Engineer: What surface does this minibinder cover on its target, a lysozyme inhibitor LprI-like N-terminal domain-containing protein from Pseudomonadota?

The target is MTKLFALVPPLVLLTLSAADPARAASFACDKAGTPDETAICAHLPLNDMDVEMATRFAILKDVLPMGGQTKLRDDQETWLKERHACGADLACLRGLYETRLKVLRGVLAEFAKQGPQ

The starting binder is SSLEEMVERFIEDIIIVFSALLKNKSNKKSRRFYSKKLYVIIKEFIKVVKKRLKYRLEQIKKKK

Here is the predicted structure of the unmutated complex.
């Protein structure tokens, strides 16, 4: 429709020169060393899901009580091994991210129901 | 579309926590609890939106 990108030009240009290099995902894509990481960096939908997953993990790590944080970290560690096992299989990776995002959203919803102890 | 869907999902999360805040607004401990958590969610949401907008602008500049 119209040019909305005019709202950001000066700040975006400055931040681009100082921005994190090659950070299209939650990890440095110029340091991708495994087939799953390479596939995530090469495919925008996987890249978007990886960034959302990392953001949700960071939120939950901050908002959950200690026991919930421990489970969150343990589950993430297990999940990352599963992601590695997908290799570059795009359907495997997509399904894995979709399931993980659903789980992390559910954790937040359950946290909101429980409230302070 | 993928960015739009992500934004919609985070807005749903914000609504969930804000609703819990409203449900418990008469209790000072609960108000403080949910307000702090809502702040974290909003802060991380803004951060990720900025990151993905910057990335998409980079993609447009590379595509000719």
């Amino acid at each position: 429709m119209t040019k909305l990108f005019a709202l950001v030009p000066p700040l975006v240009l400055l931040t681009l020169s100082a921005a994190d290099p090659a950070r299209a995902a939650s990890f440095a894509c110029d340091k991708a060393g495994t087939p799953d990481e390479t596939a995530i960096c090469a495919h925008l939908p996987l890249n978007d899901m990886d960034v959302e997953m990392a953001t949700r993990f960071a939120i939950l790590k901050d908002v959950l009580p200690m026991g919930g944080q421990t489970k969150l970290r343990d589950d993430q560690e297990t999940w990352l091994k599963e992601r590695h096992a997908c290799g570059a299989d795009l359907a495997c990776l997509r399904g894995l991210y979709e399931t993980r995002l659903k789980v992390l959203r559910g954790v937040l919803a359950e946290f909101a129901k429980q409230g302070p102890q | 579309s993928s960015l739009e869907e992500m934004v919609e999902r985070f807005i749903e999360d914000i609504i969930i926590v804000f609703s819990a805040l409203l449900k418990n607004k008469s209790n000072k401990k609960s108000r403080r609890f949910y307000s702090k958590k809502l702040y974290v969610i909003i802060k991380e949401f803004i951060k990720v939106v900025k990151k993905r907008l910057k990335y998409r602008l980079e993609q447009i500049k590379k595509k000719k």

Analyst: A mostly helical face with both charged and hydrophobic patches. The binder lays two helices across it, meeting the target's acidic Asp48 and Glu52, basic Arg56 and Arg105, and nonpolar Val63, Leu108 and Phe111. Every structure and binding verdict here comes from computation, with nothing measured.

Engineer: If V40K+K54I+Y55I were adopted, would it be worth keeping?

Analyst: No, predicted binding declines sharply. In the binder's second helix, Val40 rests against target Asp62 and Val63, while lysine keeps only Asp62. Binder Tyr55 lies against target Ala24 and Leu44, but isoleucine just grazes Leu44. Position 54 has no stable partner either way. Lost packing is a plausible cause, though no single swap can be blamed. The starting binder remains the current lead.

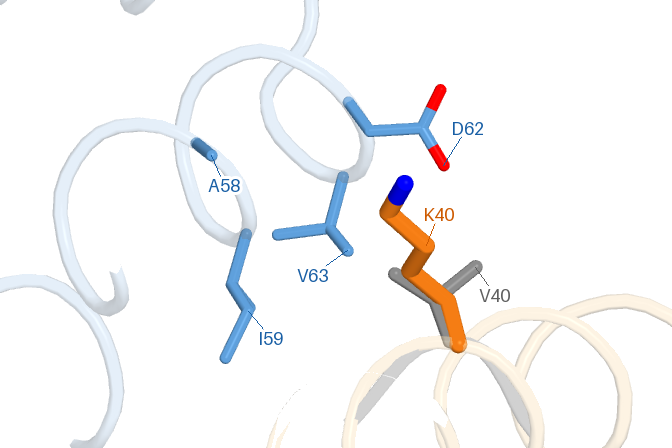
V40K beside target Asp62 and Val63, with the old side chain gray, the new one orange and target residues blue. Dashes in these pictures mark polar contacts in a single prediction; the text follows the consensus of the predictions, so the two can differ.

Engineer: Is binding enhanced by K51Q?

Analyst: Yes, enhanced in the prediction, and this design becomes the current lead. The second-helix lysine leans on target Val51, whereas glutamine hydrogen-bonds to the backbone of target Arg23. Binder Glu58 also picks up target Pro21 and Ala22, so the benefit may come from a better hold on that stretch.

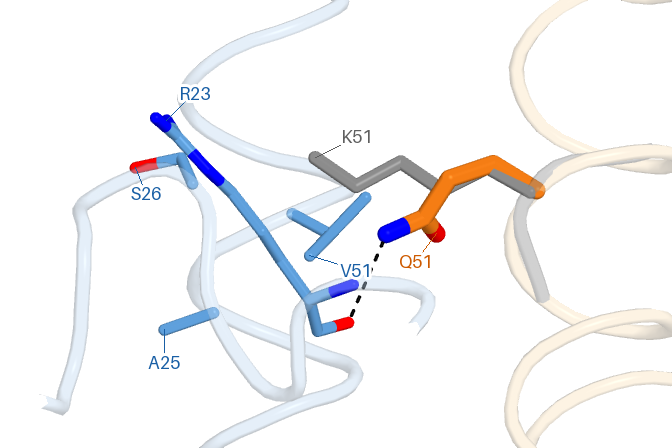
K51Q with target Arg23, Ala25, Ser26 and Val51.

Engineer: What verdict would you give V48A?

Analyst: Neutral; computed binding is about flat. Both valine and alanine sit against target Thr55 from the second helix, so the smaller side chain seems sufficient. The current lead keeps Val48.

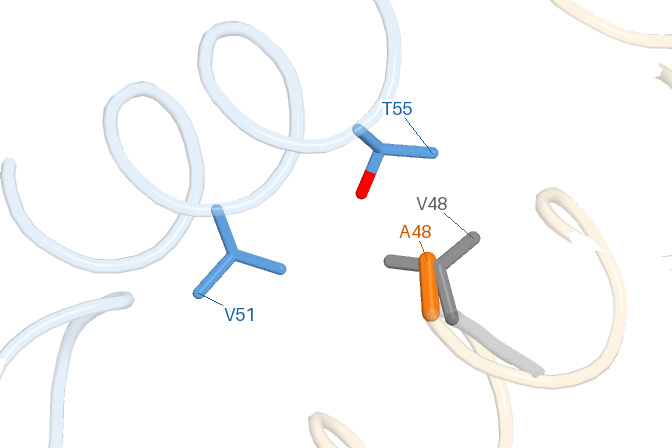
V48A with target Val51 and Thr55.

Engineer: Would M6R+R56F be worth adopting?

Analyst: No, expected binding falls steeply. In the current lead, first-helix Met6 rests on target Glu52, and second-helix Arg56 forms a salt bridge with target Asp48. The variant cannot be placed reliably, so its contacts are unknown. Phenylalanine cannot supply that charge pair, but either swap could contribute.

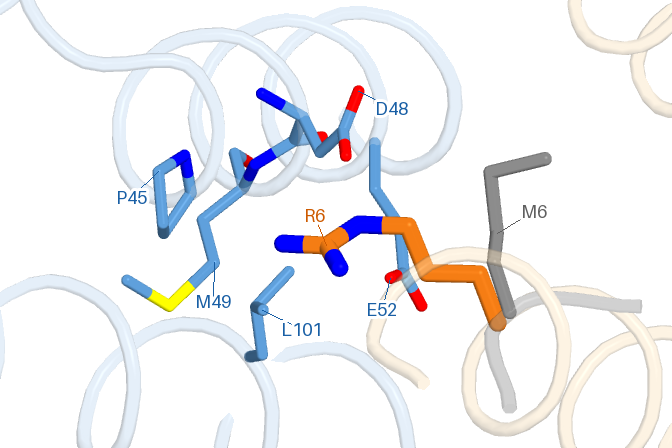
M6R laid onto the earlier design's pose, near target Asp48, Met49 and Glu52.

Engineer: Does E58R enhance binding?

Analyst: No, predicted binding is diminished. Late in the second helix, binder Glu58 touches target Pro21 and Ala22 and hydrogen-bonds to the latter's backbone. Arginine keeps Ala22 and pairs with target Asp20, but gives up Pro21 and the hydrogen bond. Binder Asp13 also loses its bridge to target Arg105. The new charge pair apparently cannot repay those losses.

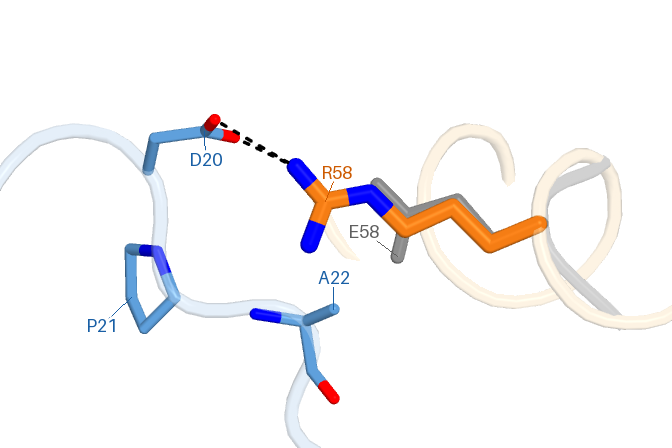
E58R with target Asp20, Pro21 and Ala22.

Engineer: How would you judge R56K?

Analyst: Unfavourable; modelled binding goes far down. Binder Arg56 bridges to target Asp48, while lysine only brushes that residue and Leu44. The bridges from binder Glu12 and Asp13 to target Arg105 disappear too. Positive charge alone seems insufficient here; arginine's longer reach and broad hydrogen-bonding head probably matter.

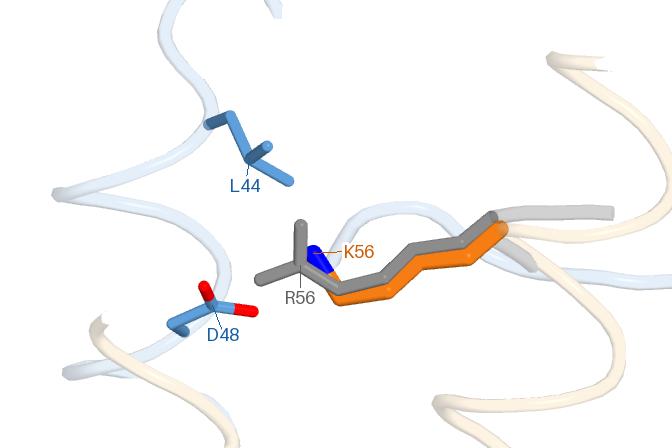
R56K with target Leu44 and Asp48.

Engineer: If R52D were adopted, would it be worth keeping?

Analyst: No, binding is predicted to decline greatly. From the second helix, binder Arg52 pairs with target Asp48, lies against Val51 and hydrogen-bonds to the backbone of Arg23 and Ala24. No dependable pose emerges with aspartate. A short acidic side chain would presumably forfeit that network and could repel Asp48.

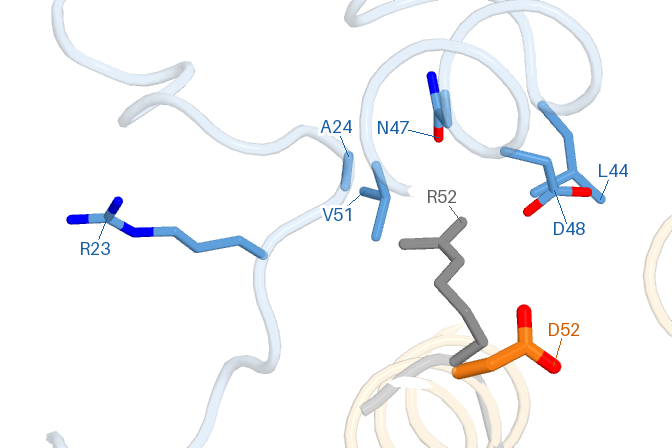
R52D laid onto the earlier design's pose, near target Arg23, Ala24, Asp48 and Val51.

Engineer: Is binding enhanced by I41L+E44G?

Analyst: Yes, the prediction improves, making this the current lead. Both swaps are in the second helix. Leucine meets target Leu108 as isoleucine does, while glycine only skims target Thr55 and Ile59, giving up glutamate's packing on Ile59. Elsewhere, binder Ser2 gains target Pro45 and binder Lys29 gains target Pro116, though other contacts lapse. The local contacts don't explain the improvement, and neither swap can take sole credit.

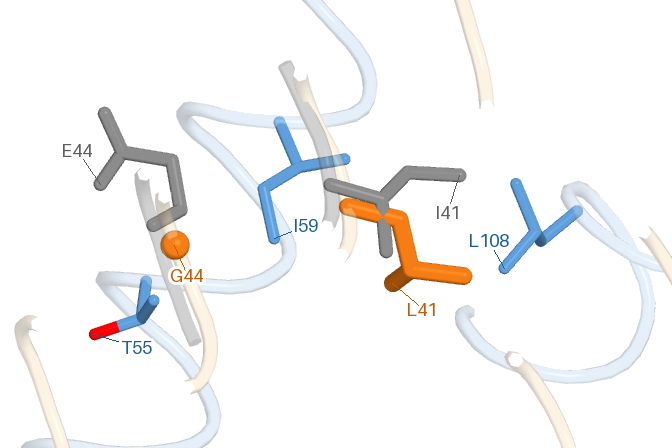
I41L+E44G with target Thr55, Ile59 and Leu108.

Engineer: What is the verdict on R9Y+Y34Q?

Analyst: Unfavourable; computed binding drops a long way. First-helix Arg9 bridges to target Glu52, despite sitting near the target's positive Arg56. Tyrosine retains only the contact with target Arg105. Second-helix Tyr34 rests on target Ala112 and bonds to its backbone, whereas glutamine hardly reaches the nearby loop. The binder shifts position, perhaps because both helices lose a hold.

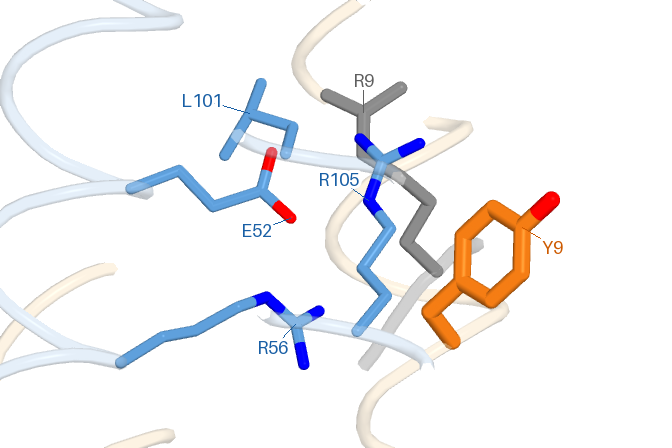
R9Y with target Glu52, Arg56, Leu101 and Arg105.

Engineer: Would K36R+K37L+K64Q be worth keeping?

Analyst: Yes, predicted binding improves, and all three swaps enter the current lead. In the second helix, Lys36 has no lasting partner, but arginine forms a salt bridge with target Asp62. Binder Lys37 touches target Val63 and Phe111; leucine keeps those and adds Leu108 and Ala112, plausibly a better match for this nonpolar patch. The binder's terminal residue 64 makes no regular contact in either form. The individual contributions remain unresolved.

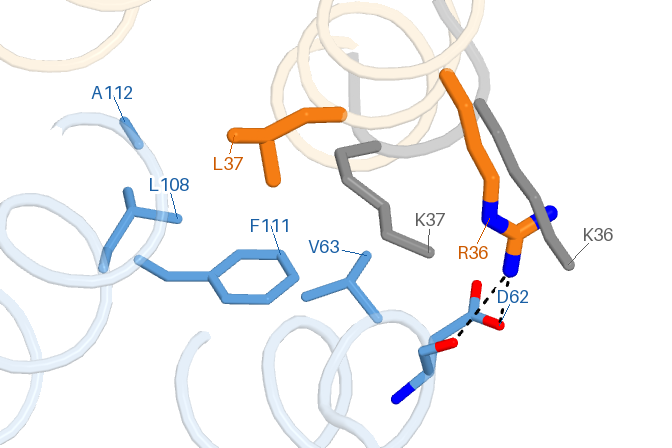
K36R+K37L with target Asp62, Val63, Leu108, Phe111 and Ala112.

Engineer: Does V48K+R52A enhance binding?

Analyst: No, it is greatly diminished in the prediction. Lysine keeps valine's contacts with target Val51 and Thr55 and adds Glu52. Alanine, however, scarcely reaches target Asp48, losing binder Arg52's salt bridge there and its hydrogen bond to target Asn47. Given R52D, the missing arginine is the likelier cause, though lysine may contribute.

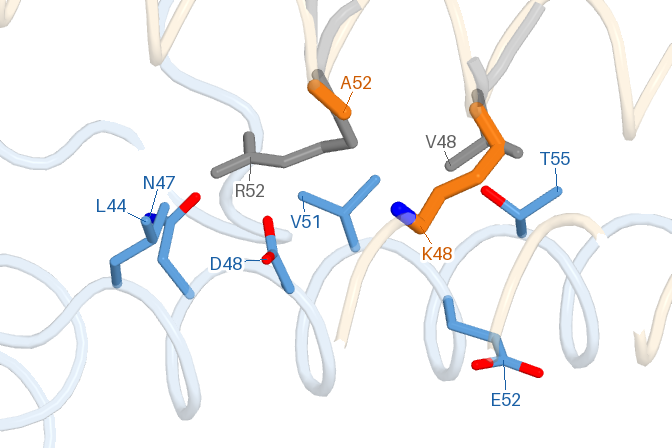
V48K+R52A with target Asn47, Asp48, Val51, Glu52 and Thr55.

Engineer: What verdict does S2A get?

Analyst: Neutral; expected binding is essentially level. At the start of the first helix, alanine keeps serine's packing against target Pro45 and Asp48 but cannot hydrogen-bond to Asp48. That bond appears dispensable. The current lead retains Ser2.

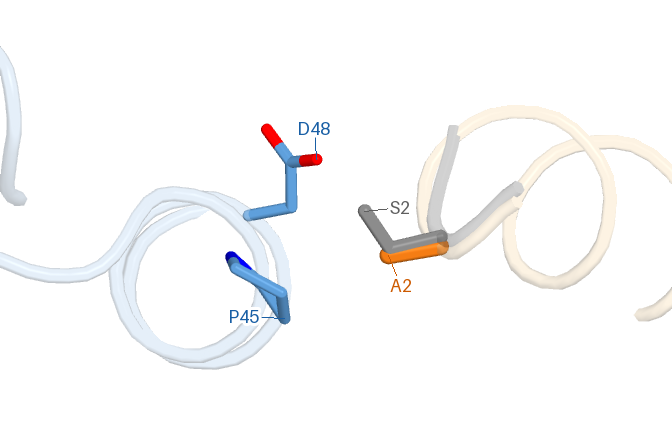
S2A with target Pro45 and Asp48.

Engineer: If S30Y+Y34M+R56A were adopted, would it earn its place?

Analyst: No, modelled binding declines heavily. In the second helix, Ser30 just grazes target Pro116, while tyrosine meets Gly115 and bonds to the backbone of Ala112. Binder Met34 still touches Ala112 but lacks Tyr34's hydrogen bond. Binder Ala56 loses arginine's hold on target Leu44 and Asp48, and binder Leu37 and Val40 shed some packing. The result fits R56K, though these swaps are not separated.

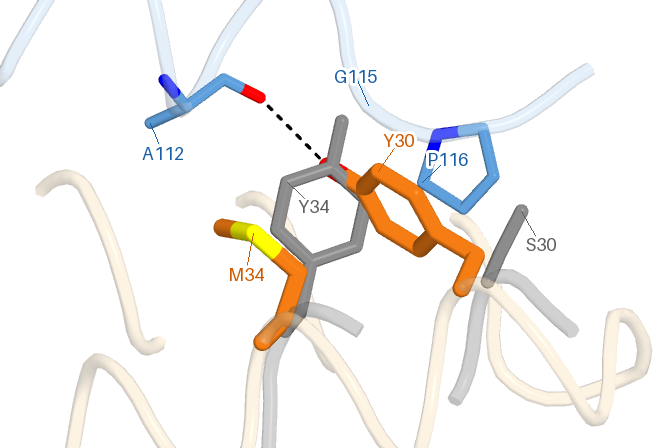
S30Y+Y34M with target Ala112, Gly115 and Pro116.

Engineer: Is binding enhanced by Q51Y+R52M?

Analyst: No, computed binding is diminished. Binder Gln51 by now only brushes target Ala25 and Val51; tyrosine settles against Val51 and hydrogen-bonds to Asp48. Methionine keeps none of binder Arg52's contacts with target Asn47, Asp48 and Val51, and the binder moves. A neutral hydrogen bond from next door seems a poor substitute for the arginine.

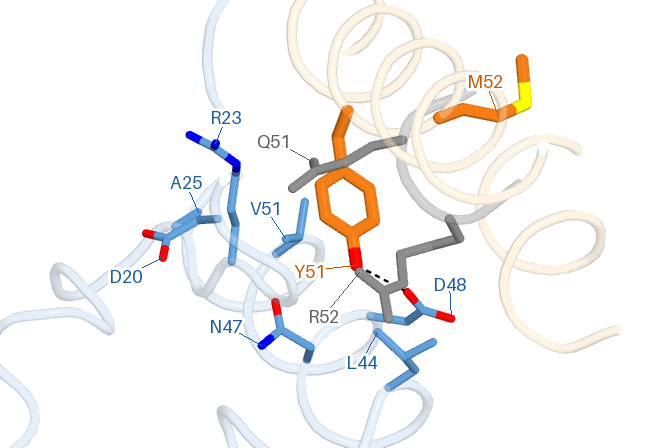
Q51Y+R52M with target Ala25, Asn47, Asp48 and Val51.

Engineer: How would you judge L37F+G44A+V48I?

Analyst: Neutral; predicted binding hardly moves, so the current lead stands. Along the second helix, phenylalanine covers the same nonpolar patch as leucine, alanine meets target Ile59 more fully than glycine, and isoleucine adds target Glu52 to valine's contacts. Meanwhile, binder Leu41 loses target Leu108, and binder Arg52 loses its bond to target Asn47. Gains and losses may cancel.

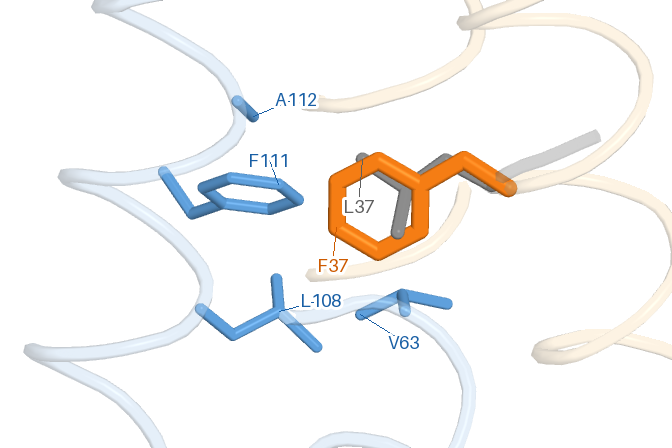
L37F with target Val63, Leu108, Phe111 and Ala112.

Engineer: Would R36Y be worth adopting?

Analyst: Not especially; expected binding barely changes, and binder Arg36 stays. Tyrosine replaces the salt bridge to target Asp62 with a hydrogen bond and lies against Asp62 and Val63. Either way of engaging this spot seems acceptable.

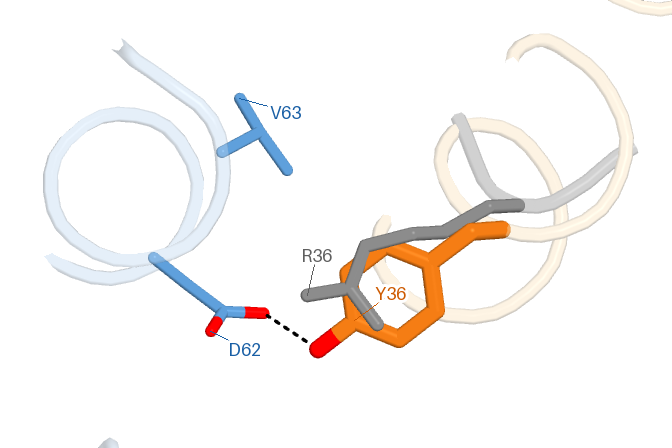
R36Y with target Asp62 and Val63.

Engineer: Which design is best overall?

Analyst: The one carrying K36R+K37L+I41L+E44G+K51Q+K64Q. It is predicted to bind far better than the start, and its interface is modelled with confidence.

Its sequence is SSLEEMVERFIEDIIIVFSALLKNKSNKKSRRFYSRLLYVLIKGFIKVVKQRLKYRLEQIKKKQ

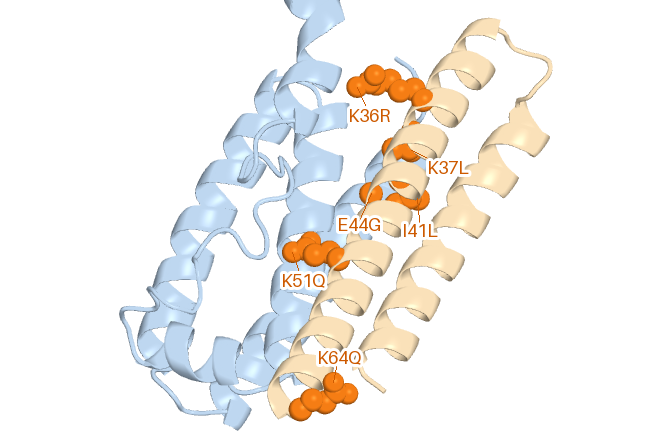
The whole final complex, with the target pale blue, the binder pale orange and side chains that differ from the start as orange spheres.

Engineer: What does this target want from a binder?

Analyst: The predictions favour arginines at binder positions 52 and 56, both paired with target Asp48. Every design replacing either fares worse, even with lysine at 56. They also favour a design with nonpolar packing from binder Phe33, Leu37, Val40 and Leu41 across the patch around target Val63, Leu108 and Phe111. Beside it, binder Tyr34 bonds to the backbone of target Ala112, and arginine or tyrosine at binder position 36 engages target Asp62.

On the first helix, the favoured design matches charges: binder Arg9 with target Glu52, and binder Glu12 and Asp13 with the target's basic patch at Arg56 and Arg105. No single swap isolates those pairs. Binder positions 2 and 48 are forgiving, each accepting alanine.

The predictions argue against shortening, neutralising or reversing the charge of the arginines facing Asp48, and against arginine at binder position 58. Replacing binder Arg9, Tyr34, Val40 or Tyr55 also calls for caution, although that evidence comes only from combined swaps.